# Shaping a minibinder against a PPOX class F420-dependent enzyme

The target was a PPOX class F420-dependent enzyme, a member of a family that uses the deazaflavin cofactor F420. The site comprised a surface of β-strands, an adjoining loop and the C-terminal tail.

Target sequence: METRAGLDRINELGQRDHFLAVAITQRRSGEPAASVVNAGVLDHPVTGEPVVAFVARGRTAKLTHLRRTPAATLVFRADWEWIGVSGSVELAGPDDPLEGIDAERLRVLLRDIYHAAGGVHPDLEAYDREMVADRRTAVLITPERFTSNPSGGDHQEDE

Starting sequence of the 73-residue binder: GVRLIFGEDDYIEVPVSPNDTIQDLIEKLEKLAKEPNLTPEQKAIIAAQIFFARDMERKGKPLSDFFPASSDQ

Predicted starting complex, target first:
Amino acid sequence: METRAGLDRINELGQRDHFLAVAITQRRSGEPAASVVNAGVLDHPVTGEPVVAFVARGRTAKLTHLRRTPAATLVFRADWEWIGVSGSVELAGPDDPLEGIDAERLRVLLRDIYHAAGGVHPDLEAYDREMVADRRTAVLITPERFTSNPSGGDHQEDE
Amino acid sequence: GVRLIFGEDDYIEVPVSPNDTIQDLIEKLEKLAKEPNLTPEQKAIIAAQIFFARDMERKGKPLSDFFPASSDQ
């Protein structure tokens, strides 16, 4: 699947279910760990290339997993339709500095991810304060592979 | 069977029948997750499908919500 087509499909499915996705990270044992996130498609704040991103609370298990193994899979689903995106991860947050992202750029990035994931907040200054208080961290996934079920008119079911 | 497609030539077959319950699917996916030689990506997709299936079971949704509504299978 071409990257643009995969990202368009993510946006299509995400809009149908509040941009909810299952995020899969790897435990130290290599076993997958699943958690629910709101994730969206945006341009990387430094390179301008497309990423799929979500915001995580600081000091969560998923961040510990990603610091050790910086790769993730997100799966978006609406009804029976689904798409997974896999790729390398960059973190940007108070405990995870990313080159080119100072505190002000992080503040903007966290808002941009929230909006890309379908978020609406009545008071963005209160949102910013919450993000700082929770040590919120941007998780940026470079899309490298897509996995999906076939579109309904073209799939093959084996007997 | 139903194939989970990971790329042009990379797939894993799940032997789902019309009589399966959502719990039957979960058990099949859990067995699949234990297969040797799965890549980390394959493990990730299987784990996500188990998560969705368990969520559907909790909500009392039918197995058909996991697959197309058409009768081509």

All structures and binding outcomes described here were computed, and none was measured. Each step introduced one or more mutations into the template, meaning the best binder found up to that point.

## The second helix and the loop beyond it

Step 1 was Ala44Gly. Following this mutation, the complex showed impaired predicted binding, and the template was kept. Ala44, in the binder's second helix, had rested against target Ile24 and Thr73. Glycine only grazed target Ile24 and Pro32, and a new contact between binder Lys43 and that proline did not compensate. Removing the methyl group probably cost both nonpolar packing and helix stability.

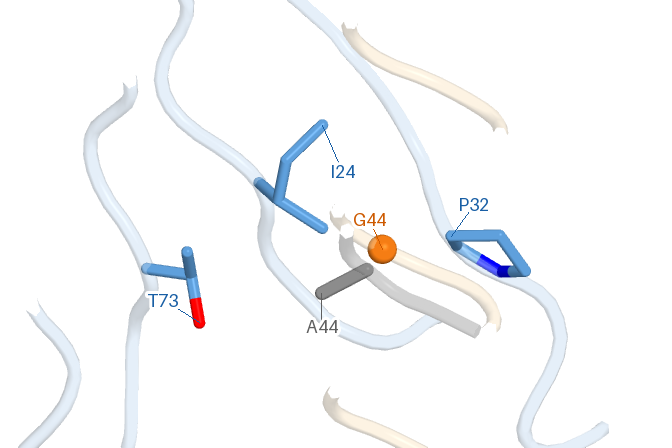
Ala44Gly beside target Ile24, Pro32 and Thr73, with the old side chain gray, the new residue orange and the target's residues blue. Only one of the repeated predictions is pictured each time, with dashes for its possible hydrogen bonds; the discussion ignores those that don't recur across predictions.

Carrying Pro68Gly in step 2, the binder formed a modelled interaction that roughly matched that of the template, and the mutation was not adopted. The proline, in the binder's C-terminal loop, had lain against target Trp80, which glycine hardly reached. That ring contact seemed dispensable in this template.

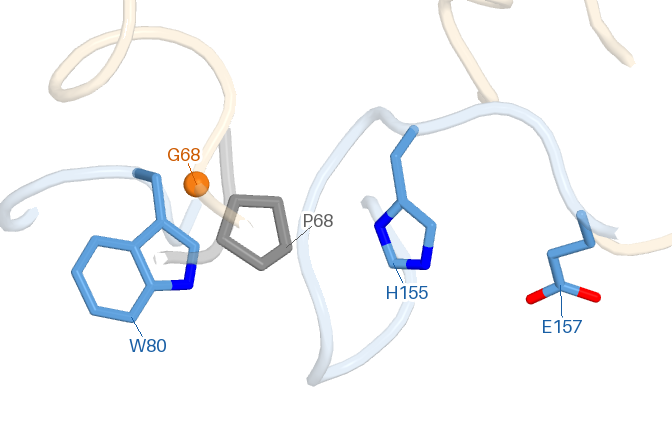
Pro68Gly with target Trp80, His155 and Glu157.

Taken on its own in step 3, Glu41Asp appeared to favor predicted binding, and it entered the template. Glu41, in the binder's second helix, had contacted target Ser86, hydrogen-bonded to target Thr147 and formed a salt bridge with target Arg145. Aspartate retained only the packing and salt bridge with the arginine, while binder Phe51 gained contact with target Ala34. The shorter acid may have preserved the charge pair while letting the helix settle more favorably.

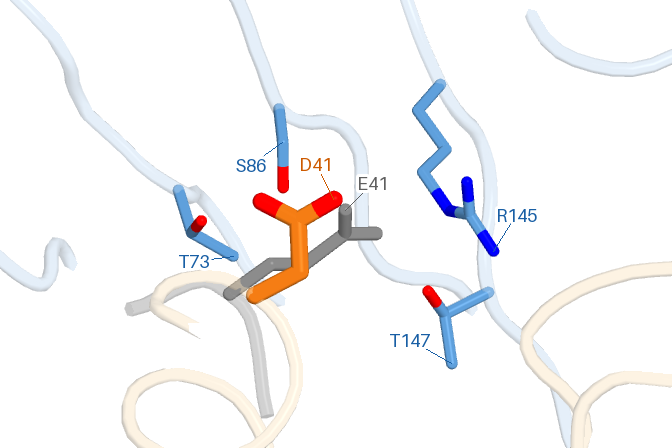
Glu41Asp with target Thr73, Ser86, Arg145 and Thr147.

What Gln49Asn produced in step 4 was much weaker computed binding, so it was discarded. From the second helix, binder Gln49 had hydrogen-bonded to target Arg77, whereas asparagine merely brushed target Trp82. Binder Phe51 lost target Ala34, and a backbone hydrogen bond between binder Asp65 and target Trp80 disappeared. Asparagine offers the same amide on a chain one methylene shorter, which suggested that reach mattered here.

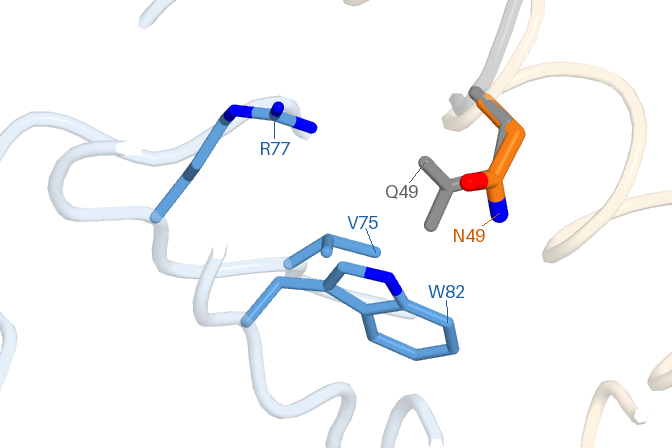
Gln49Asn with target Val75, Arg77 and Trp82.

Following Phe67Pro in step 5, the complex showed severely impaired predicted binding, and the template stood. The phenylalanine had made only glancing contact with target Trp80, and proline made none that lasted. However, the binder shifted, and its Asp65 and Pro68 both lost their hold on that tryptophan. Proline restricts the backbone and lacks an amide hydrogen, so it may have distorted the surrounding loop.

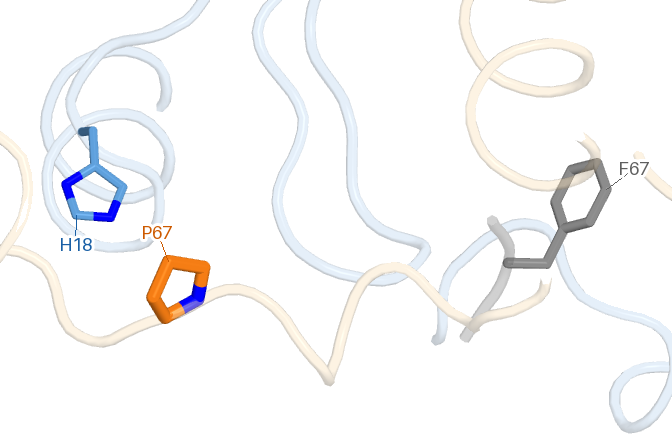
Phe67Pro with target His18, the earlier binder superimposed on the new pose.

Carrying Ile5Leu, Ala44Val and Ala48Met in step 6, the binder was predicted to interact far more weakly than the template, and the set was dropped. Ile5, in the binder's first strand, had paired its backbone with target Ser148 and contacted target Pro150. The two helical alanines had fitted against target Ile24, Thr73 and Val75. The mutant could not be placed reliably, so its contacts were unknown. Crowding by larger helical side chains was plausible, but no single mutation could be blamed.

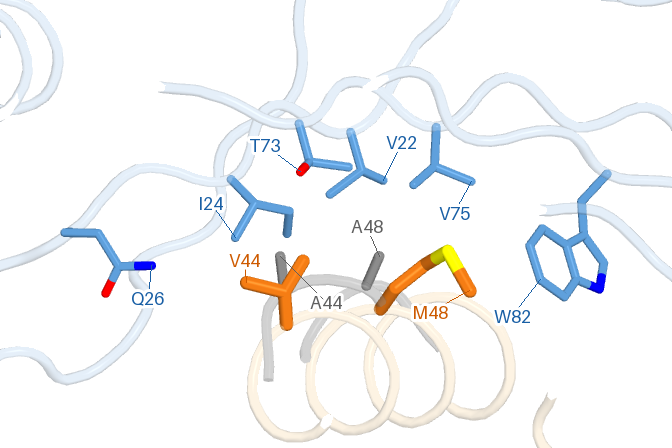
Ala48Met and Ala44Val with target Val22, Ile24, Thr73, Val75 and Trp82.

## The loops, the first strand and the target's tail

Taken together in step 7, Val16Leu, Phe66Leu and Ala69Ser appeared to favor computed binding, and all three loop mutations joined the template. Binder Leu16 lightly touched target Gln156 and Glu157, where valine had made no stable contact. Binder Leu66 gave up the phenylalanine's packing and backbone hydrogen bond with target Arg77 for slight contact with target Trp80 and Asp154. Binder position 69 stayed out of the interface.

Elsewhere, binder Gly1 gained a backbone hydrogen bond with target His155, and binder Arg3 engaged target Pro150 and Asp154, although binder Asp65 lost its bond to target Trp80. The new hold on the tail probably outweighed the losses, but the credit belonged to the set as a whole.

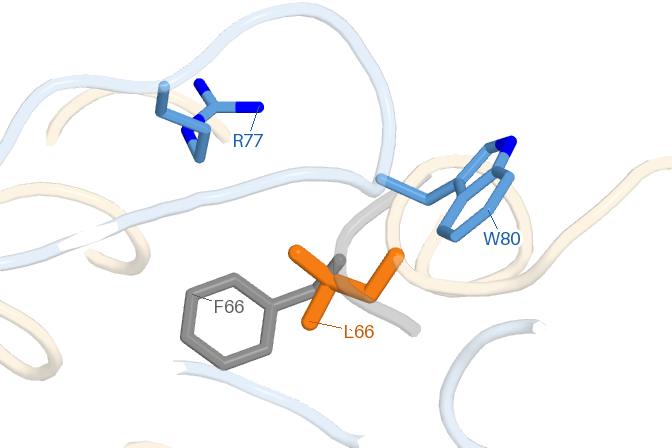
Phe66Leu with target Arg77 and Trp80.

What Gln73Asp produced in step 8 was weaker predicted binding, and glutamine was retained. This C-terminal binder residue had skimmed target Gly152. Aspartate made no lasting contact, and binder Pro68 met that glycine instead. These small changes did not explain the result, although added negative charge might have been unwelcome near the target's acidic tail.

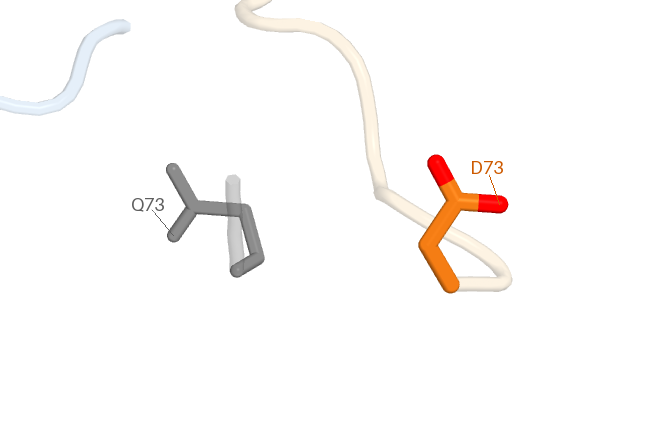
Gln73Asp, with the earlier binder superimposed on the new pose and no target residue near enough to draw.

Following Ile5Ser, Phe6Tyr and Leu66Glu in step 9, the modelled complex showed greatly impaired binding, and the set was rejected. Serine lost the isoleucine's backbone pairing with target Ser148 and its packing against target Pro150. Tyrosine preserved the contact with target Thr147, while glutamate found no steady partner. The binder moved, and its Gly1 and Arg3 released the tail. Losing a hydrophobic, strand-favoring isoleucine may have loosened the first strand, though that effect was not isolated.

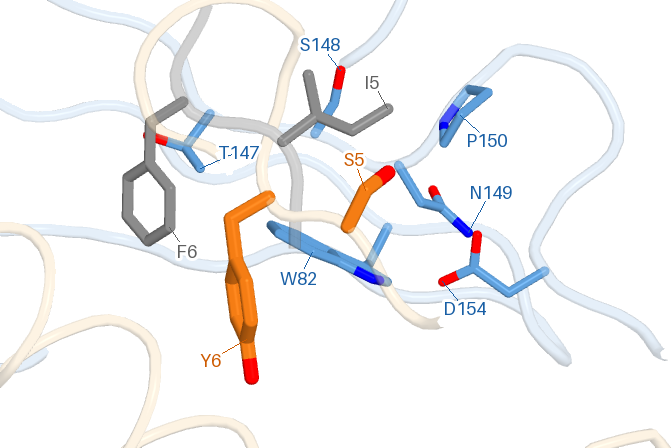
Ile5Ser and Phe6Tyr with target Trp82, Thr147, Ser148 and Pro150, the earlier binder overlaid on the new pose.

Carrying Leu63Val in step 10, the binder formed a predicted interaction about as strong as that of the template, which was kept. Both side chains only grazed target Gln156 from the binder's loop, so shortening this one apparently cost little.

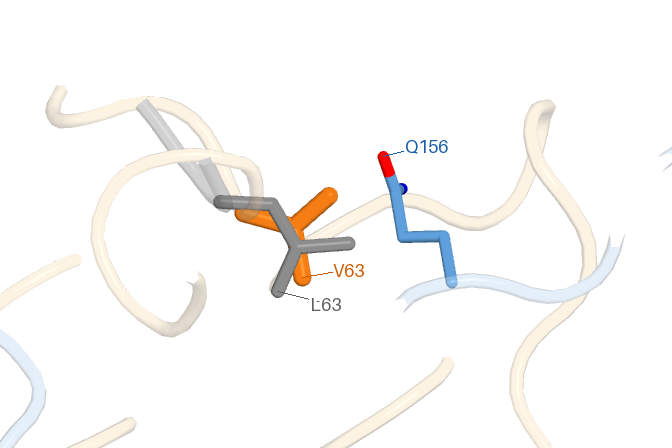
Leu63Val with target Gln156.

Taken on its own in step 11, Arg3Tyr appeared to disfavor modelled binding and was set aside. In the binder's first strand, tyrosine still lay against target Pro150 and added target His155, but the backbone hydrogen bond to target Asp154 was lost. Binder Gly1 and Phe67 also lost tail contacts, while binder Met56 gained one with target Arg77. A flexible, positive side chain probably suited the acidic tail better than an aromatic ring did.

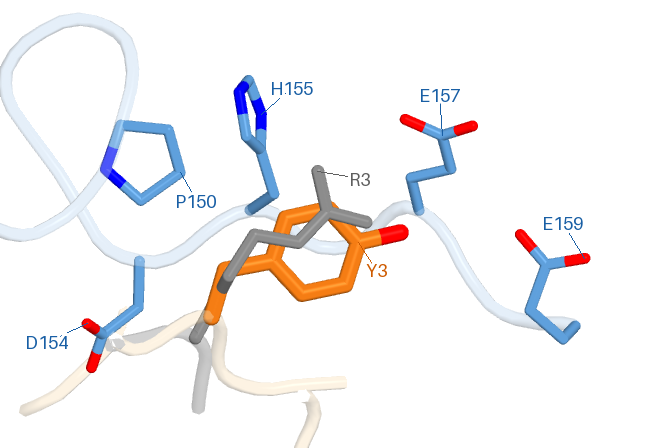
Arg3Tyr with target Pro150, Asp154, His155, Glu157 and Glu159.

What Val2Arg produced in step 12 was weaker computed binding, so valine stayed. It had rested against target Asp154, yet arginine formed no stable contact despite its complementary charge. The binder shifted, bringing its Phe6 against target Trp82 but detaching its Gly1 and Arg3 from the tail. The compact, β-branched valine may have helped keep the first strand aligned.

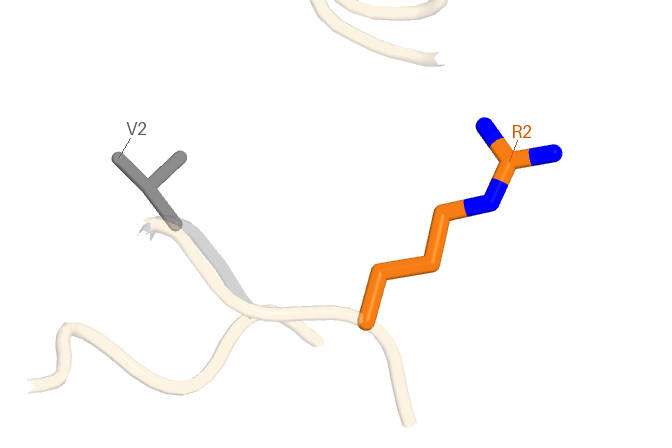
Val2Arg, with the earlier binder overlaid on the new pose and no target residue within drawing range.

## Around the target's Arg77 and Trp82, and along the rim

Following Val2Lys, Gln49Ile and Phe52Asp in step 13, the complex showed sharply impaired predicted binding, and none was retained. Phe52, in the binder's second helix, had covered target Val22, Val75 and Arg77, whereas aspartate offered only a salt bridge to the arginine. Binder Ile49 contacted target Trp80 instead of Trp82, and binder Lys2 traded target Asp154 for faint contact with target His155 and Gln156. Binder Leu66 also settled against target Trp80, but the pose changed and the binder's N-terminal bonds to the tail broke. Lost hydrophobic packing was a likely contributor, though the three effects could not be separated.

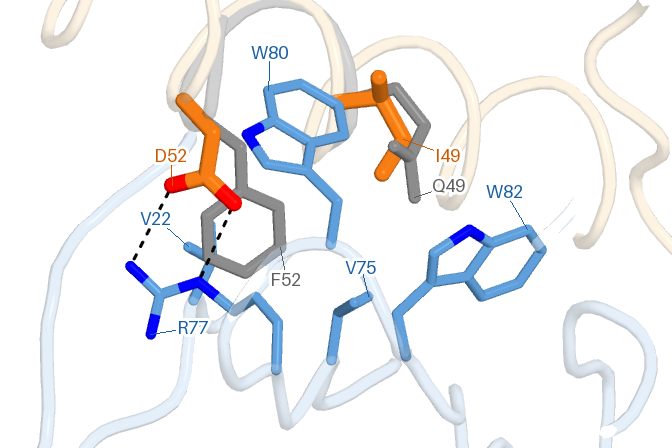
Phe52Asp and Gln49Ile with target Val22, Val75, Arg77, Trp80 and Trp82.

Carrying Leu4Met in step 14, the binder formed a stronger predicted interaction and became the new template. Both side chains lay against target Trp82 from the first strand, so the contacts did not explain the gain. Methionine is unbranched and its polarizable sulfur interacts well with aromatic rings, which may have improved the fit.

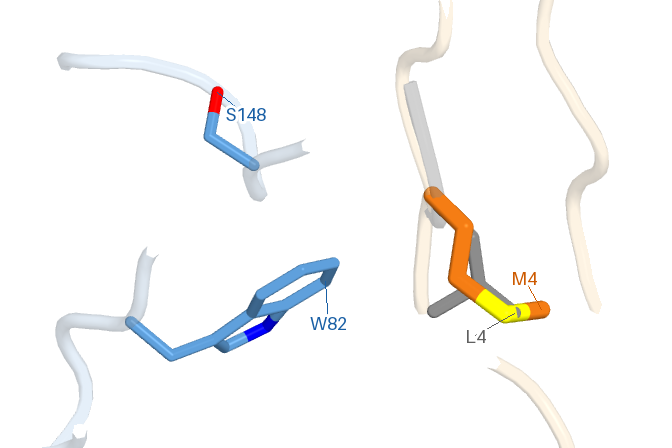
Leu4Met with target Trp82 and Ser148.

Taken on its own in step 15, Pro15Ser appeared neutral for computed binding and was not carried forward. Neither residue made sustained contact with the target, and this binder loop seemed not to need the rigidity of proline.

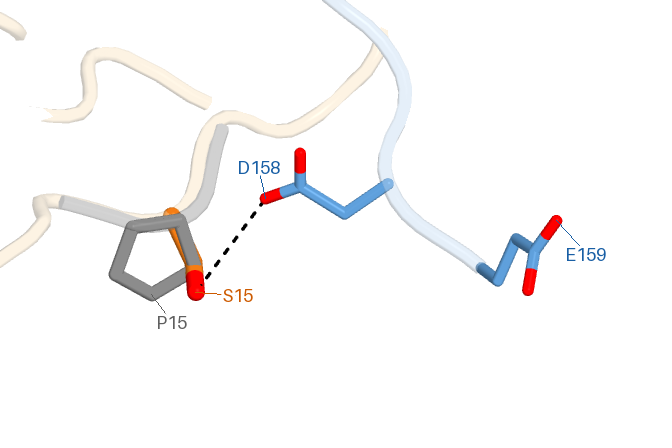
Pro15Ser with target Asp158 and Glu159.

What Lys43Ala, Gln49Glu and Leu66Phe produced in step 16 was much weaker predicted binding, leaving the template unchanged. Binder Glu49 stayed against target Trp82, added a hydrogen bond to it and formed a salt bridge with target Arg77. Binder positions 43 and 66 remained marginal contacts, but binder Gly1, Arg3 and Ser17 lost hydrogen bonds to the tail. The local gains apparently failed to offset those losses, and the responsible mutation could not be identified.

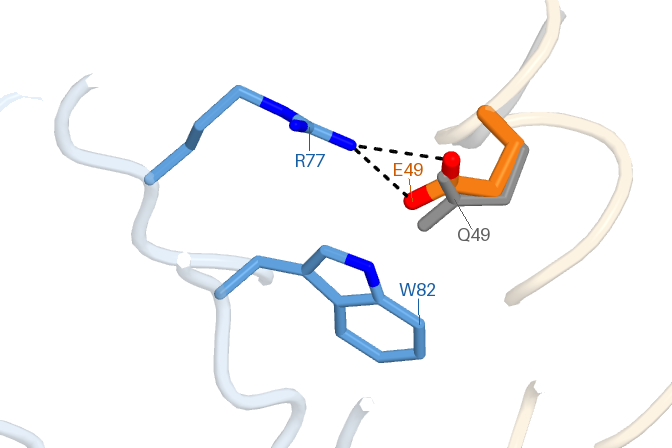
Gln49Glu with target Arg77 and Trp82.

Following Phe52Tyr, Asp72Asn and Gln73Leu in step 17, the complex showed essentially unchanged modelled binding, and the template was kept. Tyrosine preserved the ring's contacts with target Val22, Val75 and Arg77 and added a hydrogen bond to the backbone of target Val75. At the binder's C-terminus, Asn72 lost a slight contact with target Trp80 and Leu73 gained one with target His155. The aromatic ring seemed to matter more than the added hydroxyl.

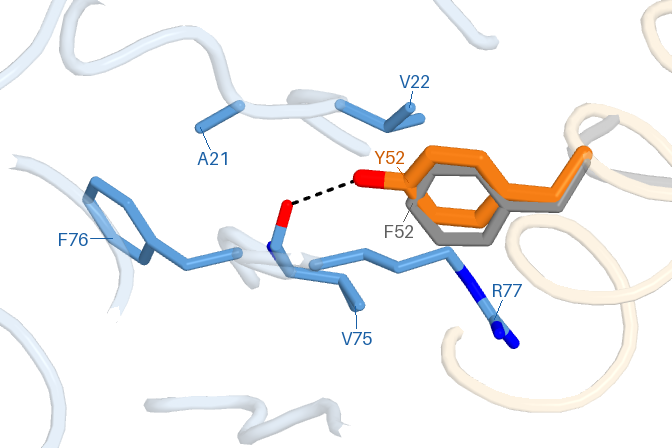
Phe52Tyr with target Ala21, Val22, Val75, Phe76 and Arg77.

Carrying Gln49Met in step 18, the binder formed a computed interaction comparable to that of the template, so glutamine remained. Both side chains rested against target Trp82. Set beside the result for asparagine, this suggested that length was more important here than an amide group.

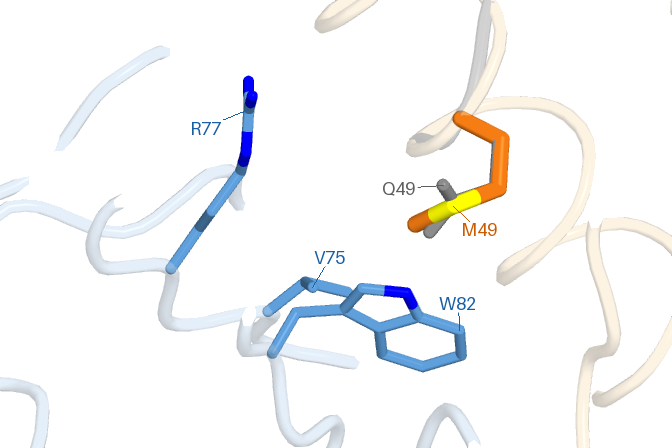
Gln49Met with target Val75, Arg77 and Trp82.

Taken together in step 19, Arg3Trp, Gln49Met and Leu66Met appeared to disfavor predicted binding strongly and were discarded. Binder Trp3 scarcely reached target Pro150 and lost the bond to target Asp154. Binder Met49 kept target Trp82, while binder Met66 only brushed target Trp80. As the binder shifted, its Gly1 and Ser17 lost their tail bonds and its Met4 left target Trp82. Because Gln49Met alone had been neutral, the other mutations, or their combination with it, were the likelier cause.

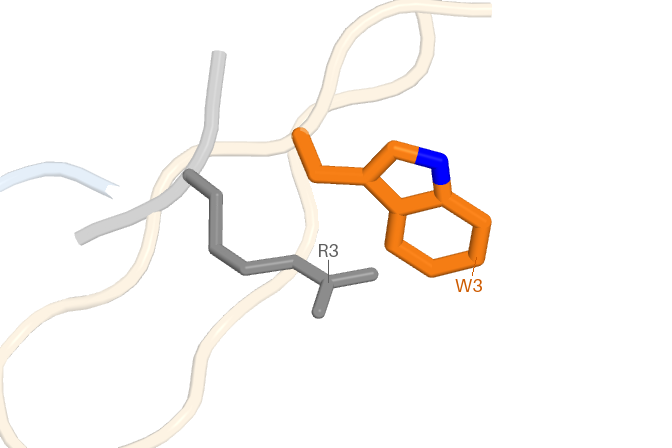
Arg3Trp, with the earlier binder superimposed on the new pose and no target residue close enough to show.

## The interface as a whole

The best design was the template from step 14, carrying Leu4Met, Val16Leu, Glu41Asp, Phe66Leu and Ala69Ser. Its predicted binding was far better than that of the starting design, and its interface was modelled with confidence.

Final sequence: GVRMIFGEDDYIEVPLSPNDTIQDLIEKLEKLAKEPNLTPDQKAIIAAQIFFARDMERKGKPLSDLFPSSSDQ

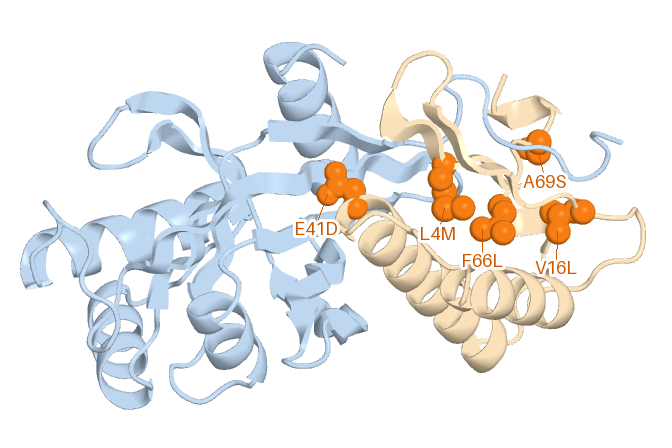
The final complex, with the target pale blue, the binder pale orange and side chains that differ from the start as orange spheres.

The predictions favored a binder helix lying close against the target's strands. Its small Ala44 and Ala48 fitted against target Ile24, its Ile45 met target Trp82 and Thr147, and its aromatic Phe51 and Phe52 covered the patch around target Val22. A short acid at binder position 41 suited target Arg145, and a long, uncharged glutamine or methionine at position 49 suited target Trp82.

In the binder's first strand, they favored Val2 and Arg3 beside the acidic tail, Met4 against target Trp82 and Ile5 paired with target Ser148. Binder Leu16 and Phe67, with backbone hydrogen bonds from residues such as Gly1 and Ser17, helped hold the tail. The predictions argued against glycine at binder position 44, asparagine at 49, proline at 67, arginine at 2, tyrosine at 3 and aspartate at 73, and less certainly against enlarging the helical alanines. New salt bridges were not enough in designs that lost hydrophobic packing or backbone bonds to the target's tail.